# Shaping a nanobody to a bleomycin resistance protein

The surface this nanobody covers is built from helices, neighbouring loops and a little strand, and it mixes hydrophobic side chains with charged ones. It belongs to a bleomycin resistance protein from Acidobacteriota, and the sequence may represent just one domain.

Target: MKITSVVLPDGRASDTTKPMVAALHHVNVTVSTEEEAAAKNFYGSILGLHQVPKPAGSRQSGAWYQIGGNQLHLSVEDGVRASLSSRHICFSVSDLTEAENRFRDAGVEIVPDPRPIPGTRRFYVRDPGGNQLEIVQQT

Starting nanobody: QVQLQESGGGLVQPGGSLRLSCAASGTSFNLPYMGWYRQAPGKERELVASIFGRAIKNYAESVEGRFTISRDNVKNTLYLQMNSLKPEDTAMYYCRDSFSESWGQGTQVTVSS

Here is the predicted structure of the unmutated complex.
């Protein structure tokens, strides 16, 4: 039996089968000041993401990119050692072999999937800030 | 721990060439983002060139067109080809790995006229 209601403090019931989070809205990655130019090349050229304007009054540094119906925000933050972390974003790609070839042609190291999941093809790379990225074949 | 060892510095006449090498050792992991920095007497250390992977290269304006950064992943070695050297290129040159924030001890380049 699913739990389908919760009594709120005012006595109203809520539907607990509808998740509070509706969707992923955007993701943010940071790179240091010295890494910003390389990161813009990585996301804009190697990954081919389309850059979109940032809101008026936002910081001049960084960039915003469109990914389908969502966005990736590139911000500048010094003093972070992302390369020590397995925290990552996963991008779905239409052709994993083509993606792999593009990374190899750019000399970006491909890290093979250390824990294969049946039915899933993927690999890992790091961006210029050391942020780990998972690249998965769209099914 | 990443250890970096620079070599290839020396005394050269203006217009000459040098090739700097930086051998990386320590752990067996890839060093995806490396660079060359330089520091002249009385000056701050400045970025000369950087490379992410093999394809994403950046150069200081003062060296663009004269210097070429490259790497050999089999030898785990970073290079800086320095052509058309000028007296203002005189400095201690340092190799850096951005991800580990490791520095080499430096190699002196002196361009004497």
């Amino acid at each position: 039996m699913k739990i389908t209601s919760v009594v709120l403090p005012d006595g109203r019931a809520s539907d607990t089968t509808k998740p509070m989070v509706a969707a992923l809205h955007h993701v943010n990655v940071t790179v240091s000041t010295e890494e910003e130019a390389a990161a813009k090349n990585f996301y804009g050229s190697i990954l081919g993401l389309h850059q979109v304007p940032k809101p008026a009054g936002s910081r001049q540094s960084g960039a915003w990119y469109q990914i389908g119906g969502n966005q990736l925000h590139l911000s500048v933050e010094d003093g972070v050692r992302a390369s020590l972390s397995s925290r990552h974003i996963c991008f779905s790609v239409s052709d994993l072999t083509e993606a792999e070839n593009r990374f190899r042609d750019a000399g970006v190291e491909i890290v093979p999937d250390p824990r294969p999941i049946p039915g899933t093809r993927r690999f890992y790379v790091r961006d210029p800030g050391g942020n780990q990225l998972e690249i998965v074949q769209q099914t | 721990q990443v250890q970096l060892q620079e070599s290839g510095g020396g005394l050269v006449q203006p217009g000459g060439s040098l090739r700097l090498s930086c051998a990386a050792s320590g752990t067996s992991f890839n060093l995806p983002y490396m660079g060359w920095y330089r520091q002249a007497p009385g000056k701050e250390r400045e970025l000369v060139a950087s490379i992410f992977g093999r394809a994403i290269k950046n150069y200081a304006e003062s060296v663009e067109g004269r210097f070429t950064i490259s790497r050999d992943n089999v030898k785990n070695t970073l290079y800086l080809q320095m052509n058309s050297l000028k007296p203002e290129d005189t400095a201690m040159y340092y190799c850096r790995d951005s991800f580990s924030e490791s520095w080499g001890q430096g190699t002196q380049v002196t361009v004497s006229s």

Every structure and change in binding described here comes from computation, not from measurement. Residues are numbered sequentially along each chain, without an antibody numbering scheme, and mutations are always in the binder. Each step is compared with the reference, the best design up to that point.

## F52E+R96H

What follows from F52E in CDR2 and R96H in CDR3? The pair is expected to reduce affinity greatly, and no reliable pose emerges. In the reference, F52 lies against the target's F42, D127 and P128, while R96 forms a salt bridge with target E34. Glutamate probably suits that largely nonpolar site poorly, and histidine is shorter than arginine and mostly uncharged, but their effects cannot be separated.

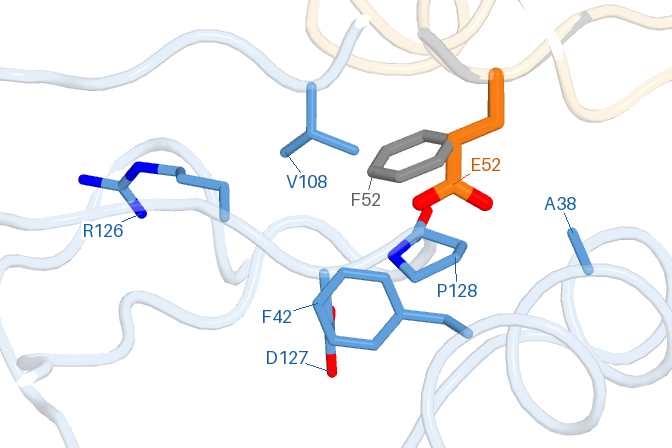
F52E overlaid on the reference pose near target F42, D127 and P128, with the old side chain gray, the new one orange and target residues blue. Each close-up shows one of several predicted models, with close polar atoms joined by dashes; some don't hold up in repeat predictions, and the text doesn't count them.

## Y33F+R54T+R96S+S100V

How does the binder respond to Y33F+R54T+R96S+S100V, spread over all three CDRs? Affinity is expected to stay about the same. F33 keeps the ring's packing but lacks the hydrogen bond to the target's E34 backbone. T54 gives up bonds to the backbone of target R104 and D105, S96 loses the salt bridge, and V100 makes no lasting contact. These interactions appear dispensable here, although new ones, such as a hydrogen bond from binder S98 to target E35, may compensate.

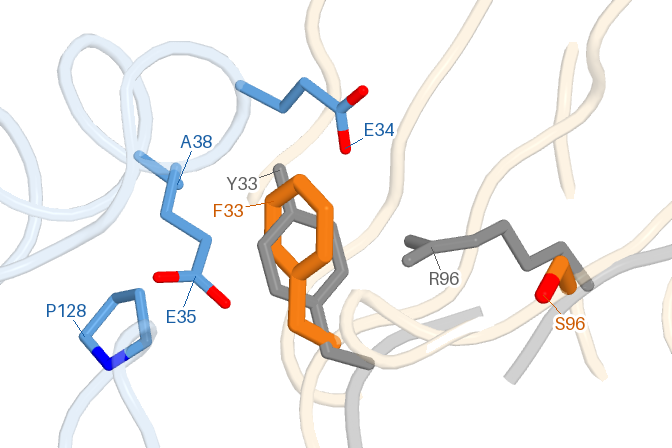
Y33F and R96S beside target E34, E35, A38 and P128.

## G53N+R54P+I56F+R96P

What about G53N+R54P+I56F in CDR2, together with R96P? A large reduction in affinity is expected, with no dependable model of the complex. In the reference, R54 makes a backbone hydrogen bond with target A106, and I56 nestles against target A38, N41, F42 and I46. Proline restricts the backbone and cannot donate a hydrogen bond, while the larger residues at 53 and 56 may crowd the site. Any of the four could be responsible.

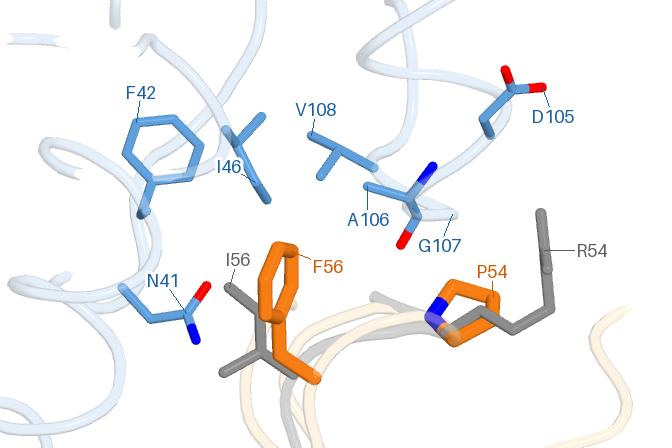
I56F and R54P overlaid on the reference pose near target N41, F42, I46 and A106.

## S28D+N30P+F52Y+A55V

Where does S28D+N30P in CDR1, plus F52Y+A55V in CDR2, lead? This set is expected to enhance affinity, and it becomes the reference. Y52 keeps the phenylalanine's contacts, adds the target's V108 and R126, and hydrogen bonds to the R126 backbone. D28, like the serine, has no steady partner. P30 loses a hydrogen bond to target E109, and V55 loses one to target A106 while still resting on it. The tyrosine is the likeliest source of the gain, though it is not tested alone.

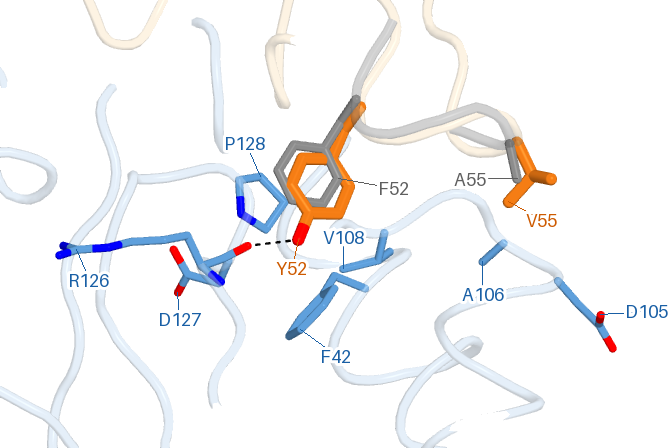
F52Y and A55V among target F42, A106, V108, R126 and P128.

## Y52W+G53H

How does CDR2 respond to Y52W+G53H? Affinity is expected to fall sharply, and the binder cannot be placed with confidence. Y52 fits between the target's F42, V108 and P128, while G53 only grazes target residues 106 to 108. Tryptophan is bulkier and lacks the hydroxyl, and histidine adds a ring where there was no side chain, so crowding is a plausible cause.

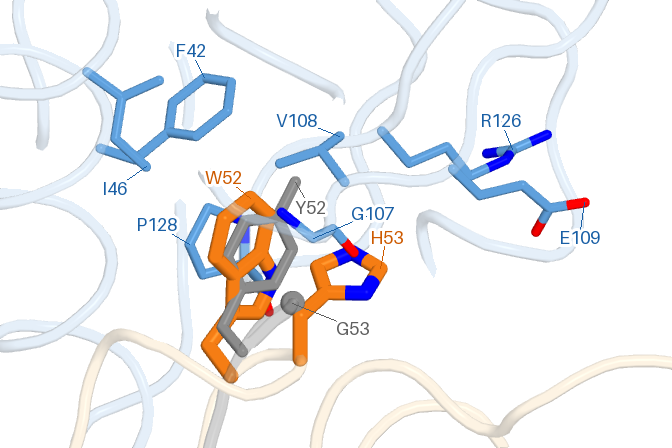
Y52W and G53H overlaid on the reference pose near target F42, V108, R126 and P128.

## F29R+Y33L+G53S+S100E

What is the effect of F29R+Y33L+G53S+S100E, which touches every CDR? It is expected to reduce affinity severely and yields no credible pose. The mutations replace F29, which rests on target E109, and Y33, which bonds to the target's E34 backbone. They also put a negative charge at 100, near target R81. The contacts do not single out a cause, but G53 has again been replaced, hinting that this turn needs glycine's small size or flexibility.

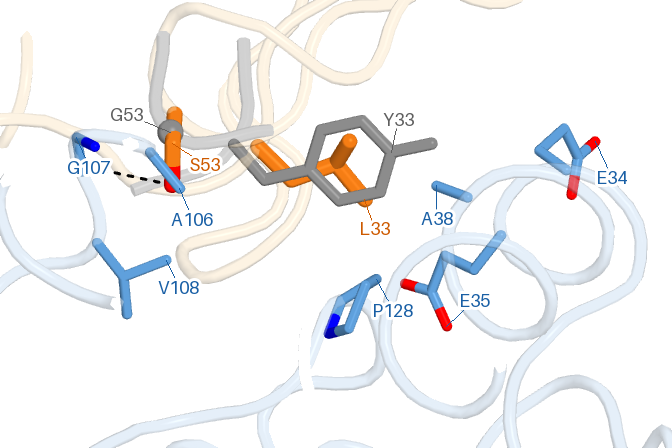
Y33L and G53S overlaid on the reference pose near target E34, E35, A106 and G107.

## P30G+Y52F+V55I+E101D

How does P30G+Y52F+V55I+E101D compare with the reference? Here affinity is expected to be reduced. F52 loses the packing on target V108 and R126, along with the hydrogen bond to R126. Meanwhile, G30 and I55 gain backbone hydrogen bonds to target E109 and A106, and D101 keeps the salt bridge with target R81. A decline despite those new bonds supports a role for the tyrosine hydroxyl, without proving it.

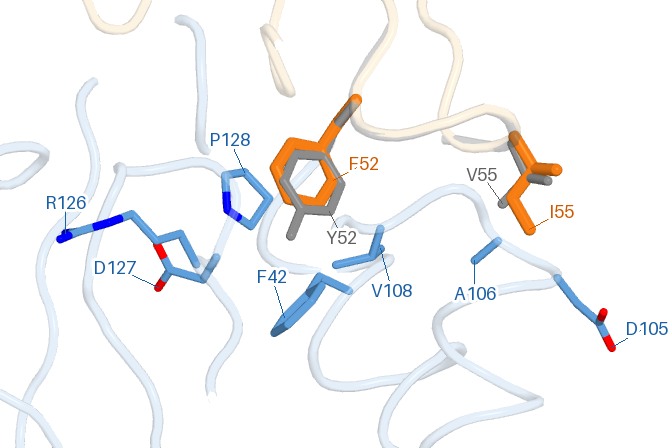
Y52F and V55I among target F42, A106, V108, R126 and P128.

## I56T+F99K

What happens with I56T in CDR2 and F99K in CDR3? The expected affinity is essentially unchanged. T56 only brushes the patch that isoleucine fills. K99 leaves the phenylalanine's site on target S83, R126, P128 and G130, instead forming a salt bridge with target E35 and a hydrogen bond to the target's G129 backbone. New polar contacts may offset the lost packing. The reference keeps I56 and F99.

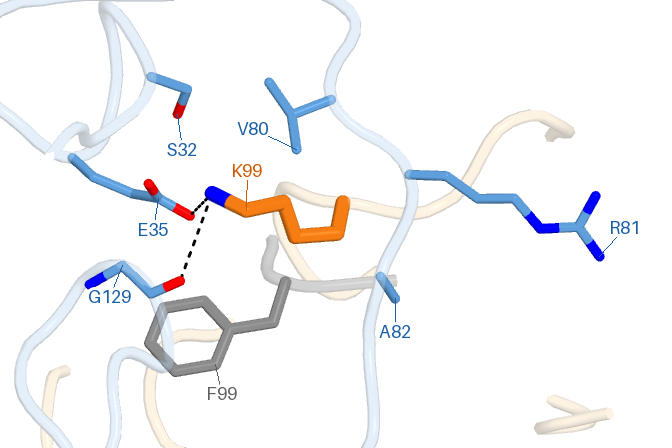
F99K near target E35, A82 and G129, with the two binders superimposed.

## F29K

What does F29K do in CDR1? This single mutation is expected to enhance affinity and is carried forward. Both side chains lie against target E109, so the contacts alone do not explain the gain. A positive amine is probably a better neighbour for that carboxylate than an aromatic ring, although no salt bridge appears in this model.

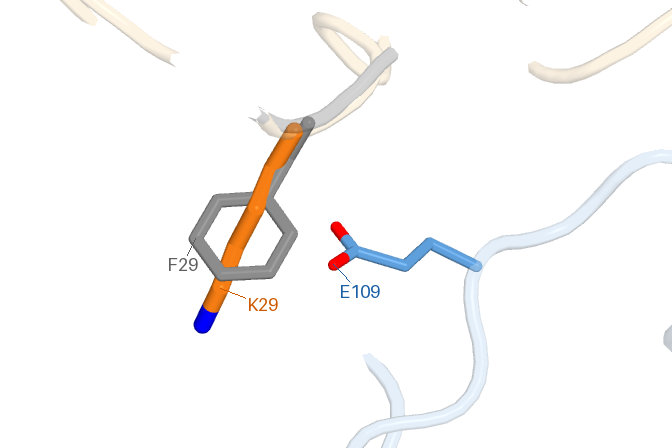
F29K beside target E109.

## Y33M

And Y33M, also in CDR1? Enhanced affinity is expected, so M33 joins the reference. Methionine gives up the hydrogen bond to the target's E34 backbone and the contact with target P128, and lies on target E35 and A38. Binder L47, R54 and N58 gain packing on target E34, A106 and A37, respectively. A slimmer, flexible side chain may let the binder settle closer to the helix.

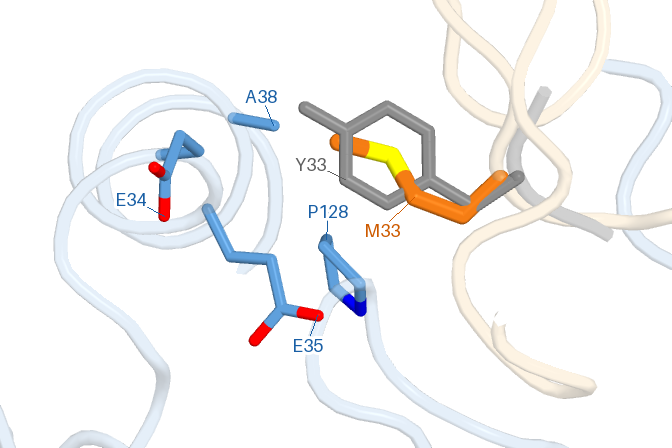
Y33M beside target E34, E35, A38 and P128.

## G53P+F99M

What comes of G53P in CDR2 with F99M in CDR3? The combination is expected to reduce affinity steeply, leaving no trustworthy pose. G53 sits just against target A106 and G107, while F99 covers target S83, R126 and G130. Since lysine at 99 was tolerated alongside I56T, suspicion falls mainly on the proline, which cannot adopt many of glycine's backbone shapes.

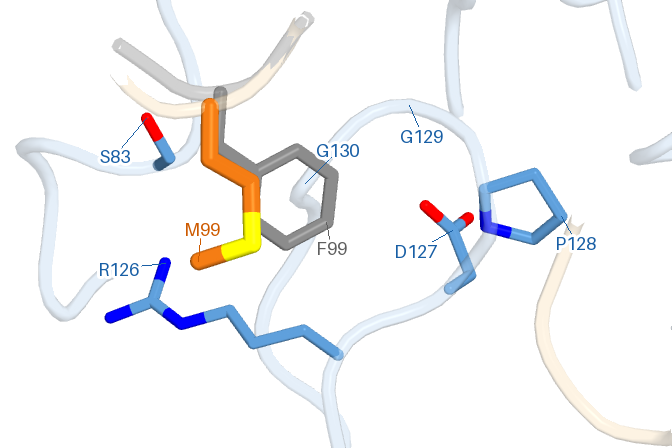
F99M overlaid on the reference pose near target S83, R126 and G130.

## K29F+Y52H+I56H+S100E

How does K29F+Y52H+I56H+S100E fare across the three CDRs? Affinity is expected to drop greatly, and the binder adopts a different pose. H52 and H56 both leave target F42 and meet target R126, with H52 also reaching target V111 and Q132. F29 moves to target P114, and E100 pairs with target R115. Two polar histidines may be unable to hold the original hydrophobic patch, though undoing F29K may contribute too.

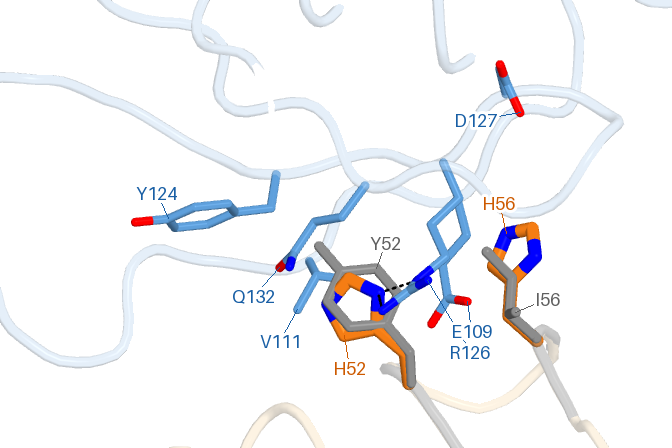
Y52H and I56H near target V111, R126 and Q132, with the two binders superimposed.

## K29R+Y52G+R54T+S98R

What should we make of K29R+Y52G+R54T+S98R? The expectation is a much lower affinity, with no well-defined pose. Glycine removes the entire Y52 side chain, and with it the means of packing on target F42, V108 and P128. That seems the likeliest cause, since R54T was tolerated in an earlier combination. The arginines at 29 and 98, positions near target E109 and E35, cannot be judged separately.

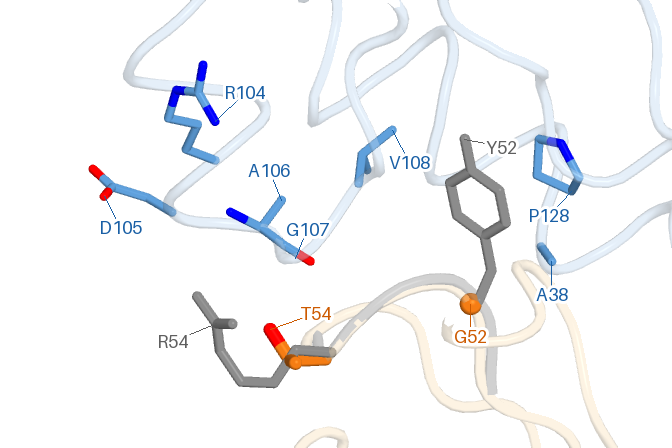
Y52G and R54T overlaid on the reference pose near target A106, G107, V108 and P128.

## P32L+S98F

What results from P32L in CDR1 and S98F in CDR3? Together they are expected to enhance affinity, and both are kept. P32 has no steady contact, whereas L32 reaches target V108 and R126, which binder Y52 also touches. F98 lies against target E35, which serine only skims, and binder R96 regains its salt bridge with target E34. Both larger side chains plausibly fill unused space, but their shares are unknown.

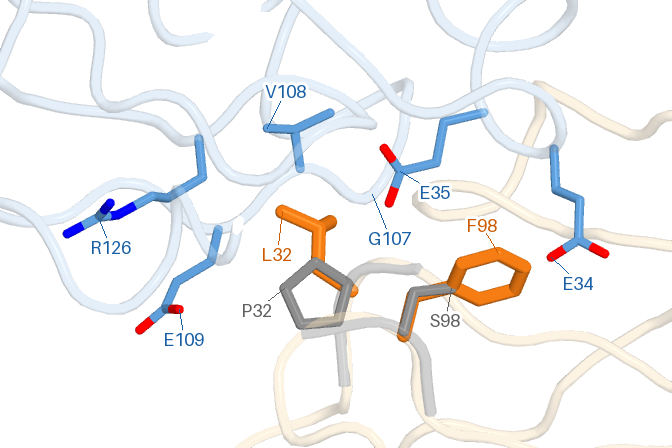
P32L and S98F near target E35, V108 and R126.

## I56P

What does I56P do in CDR2? On its own, it is expected to reduce affinity greatly. P56 loses the packing on target A38, N41, F42 and I46, and binder K57 moves onto A38 and N41. Binder L47, N58 and F98 also lose contacts with the target helix. Because threonine was tolerated alongside F99K despite little packing, proline probably does further harm by distorting the backbone.

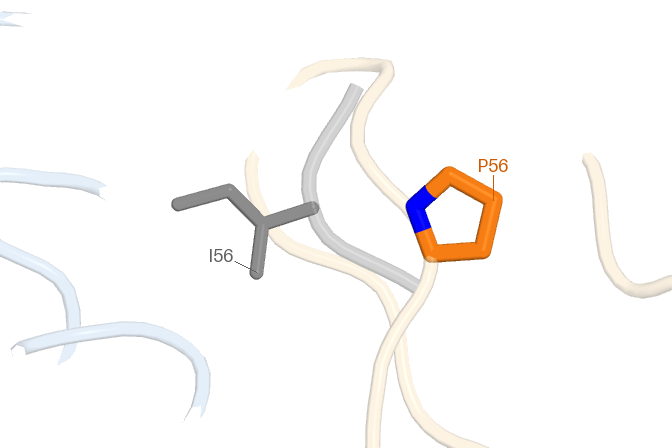
Close-up of I56P, with the two binders superimposed.

## What this target wants

The best design carries S28D+F29K+N30P+P32L+Y33M+F52Y+A55V+S98F. Its modelled interface is confident, and it is expected to have much higher affinity than the start.

Final nanobody: QVQLQESGGGLVQPGGSLRLSCAASGTDKPLLMMGWYRQAPGKERELVASIYGRVIKNYAESVEGRFTISRDNVKNTLYLQMNSLKPEDTAMYYCRDFFSESWGQGTQVTVSS

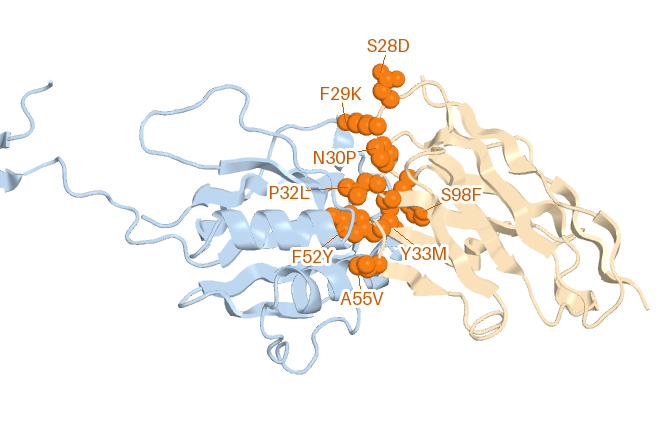
The whole final complex, with the target pale blue, the binder pale orange and side chains that differ from the start as orange spheres.

The predictions favor a hydrophobic centre. Tyrosine at binder position 52 covers target F42, V108 and P128 and bonds to the target's R126 backbone. Beside it, isoleucine at 56 fills the patch around target A38 and I46, and leucine at 32 extends the packing. Flexible methionine at 33 and phenylalanine at 98 lie against target E35, while phenylalanine at 99 covers target S83 and G130.

Around that centre, the models favor complementary charges. Binder K29 forms a salt bridge with target E109 in the final complex, R96 with target E34, and E101 with target R81. Of these, only the lysine's predicted benefit is isolated, and R96 appears replaceable.

The predictions argue against proline at 56, and against replacing G53 or putting glutamate, histidine, glycine or tryptophan at 52. The warnings for 52 and 53 are less certain, because those mutations always come with others.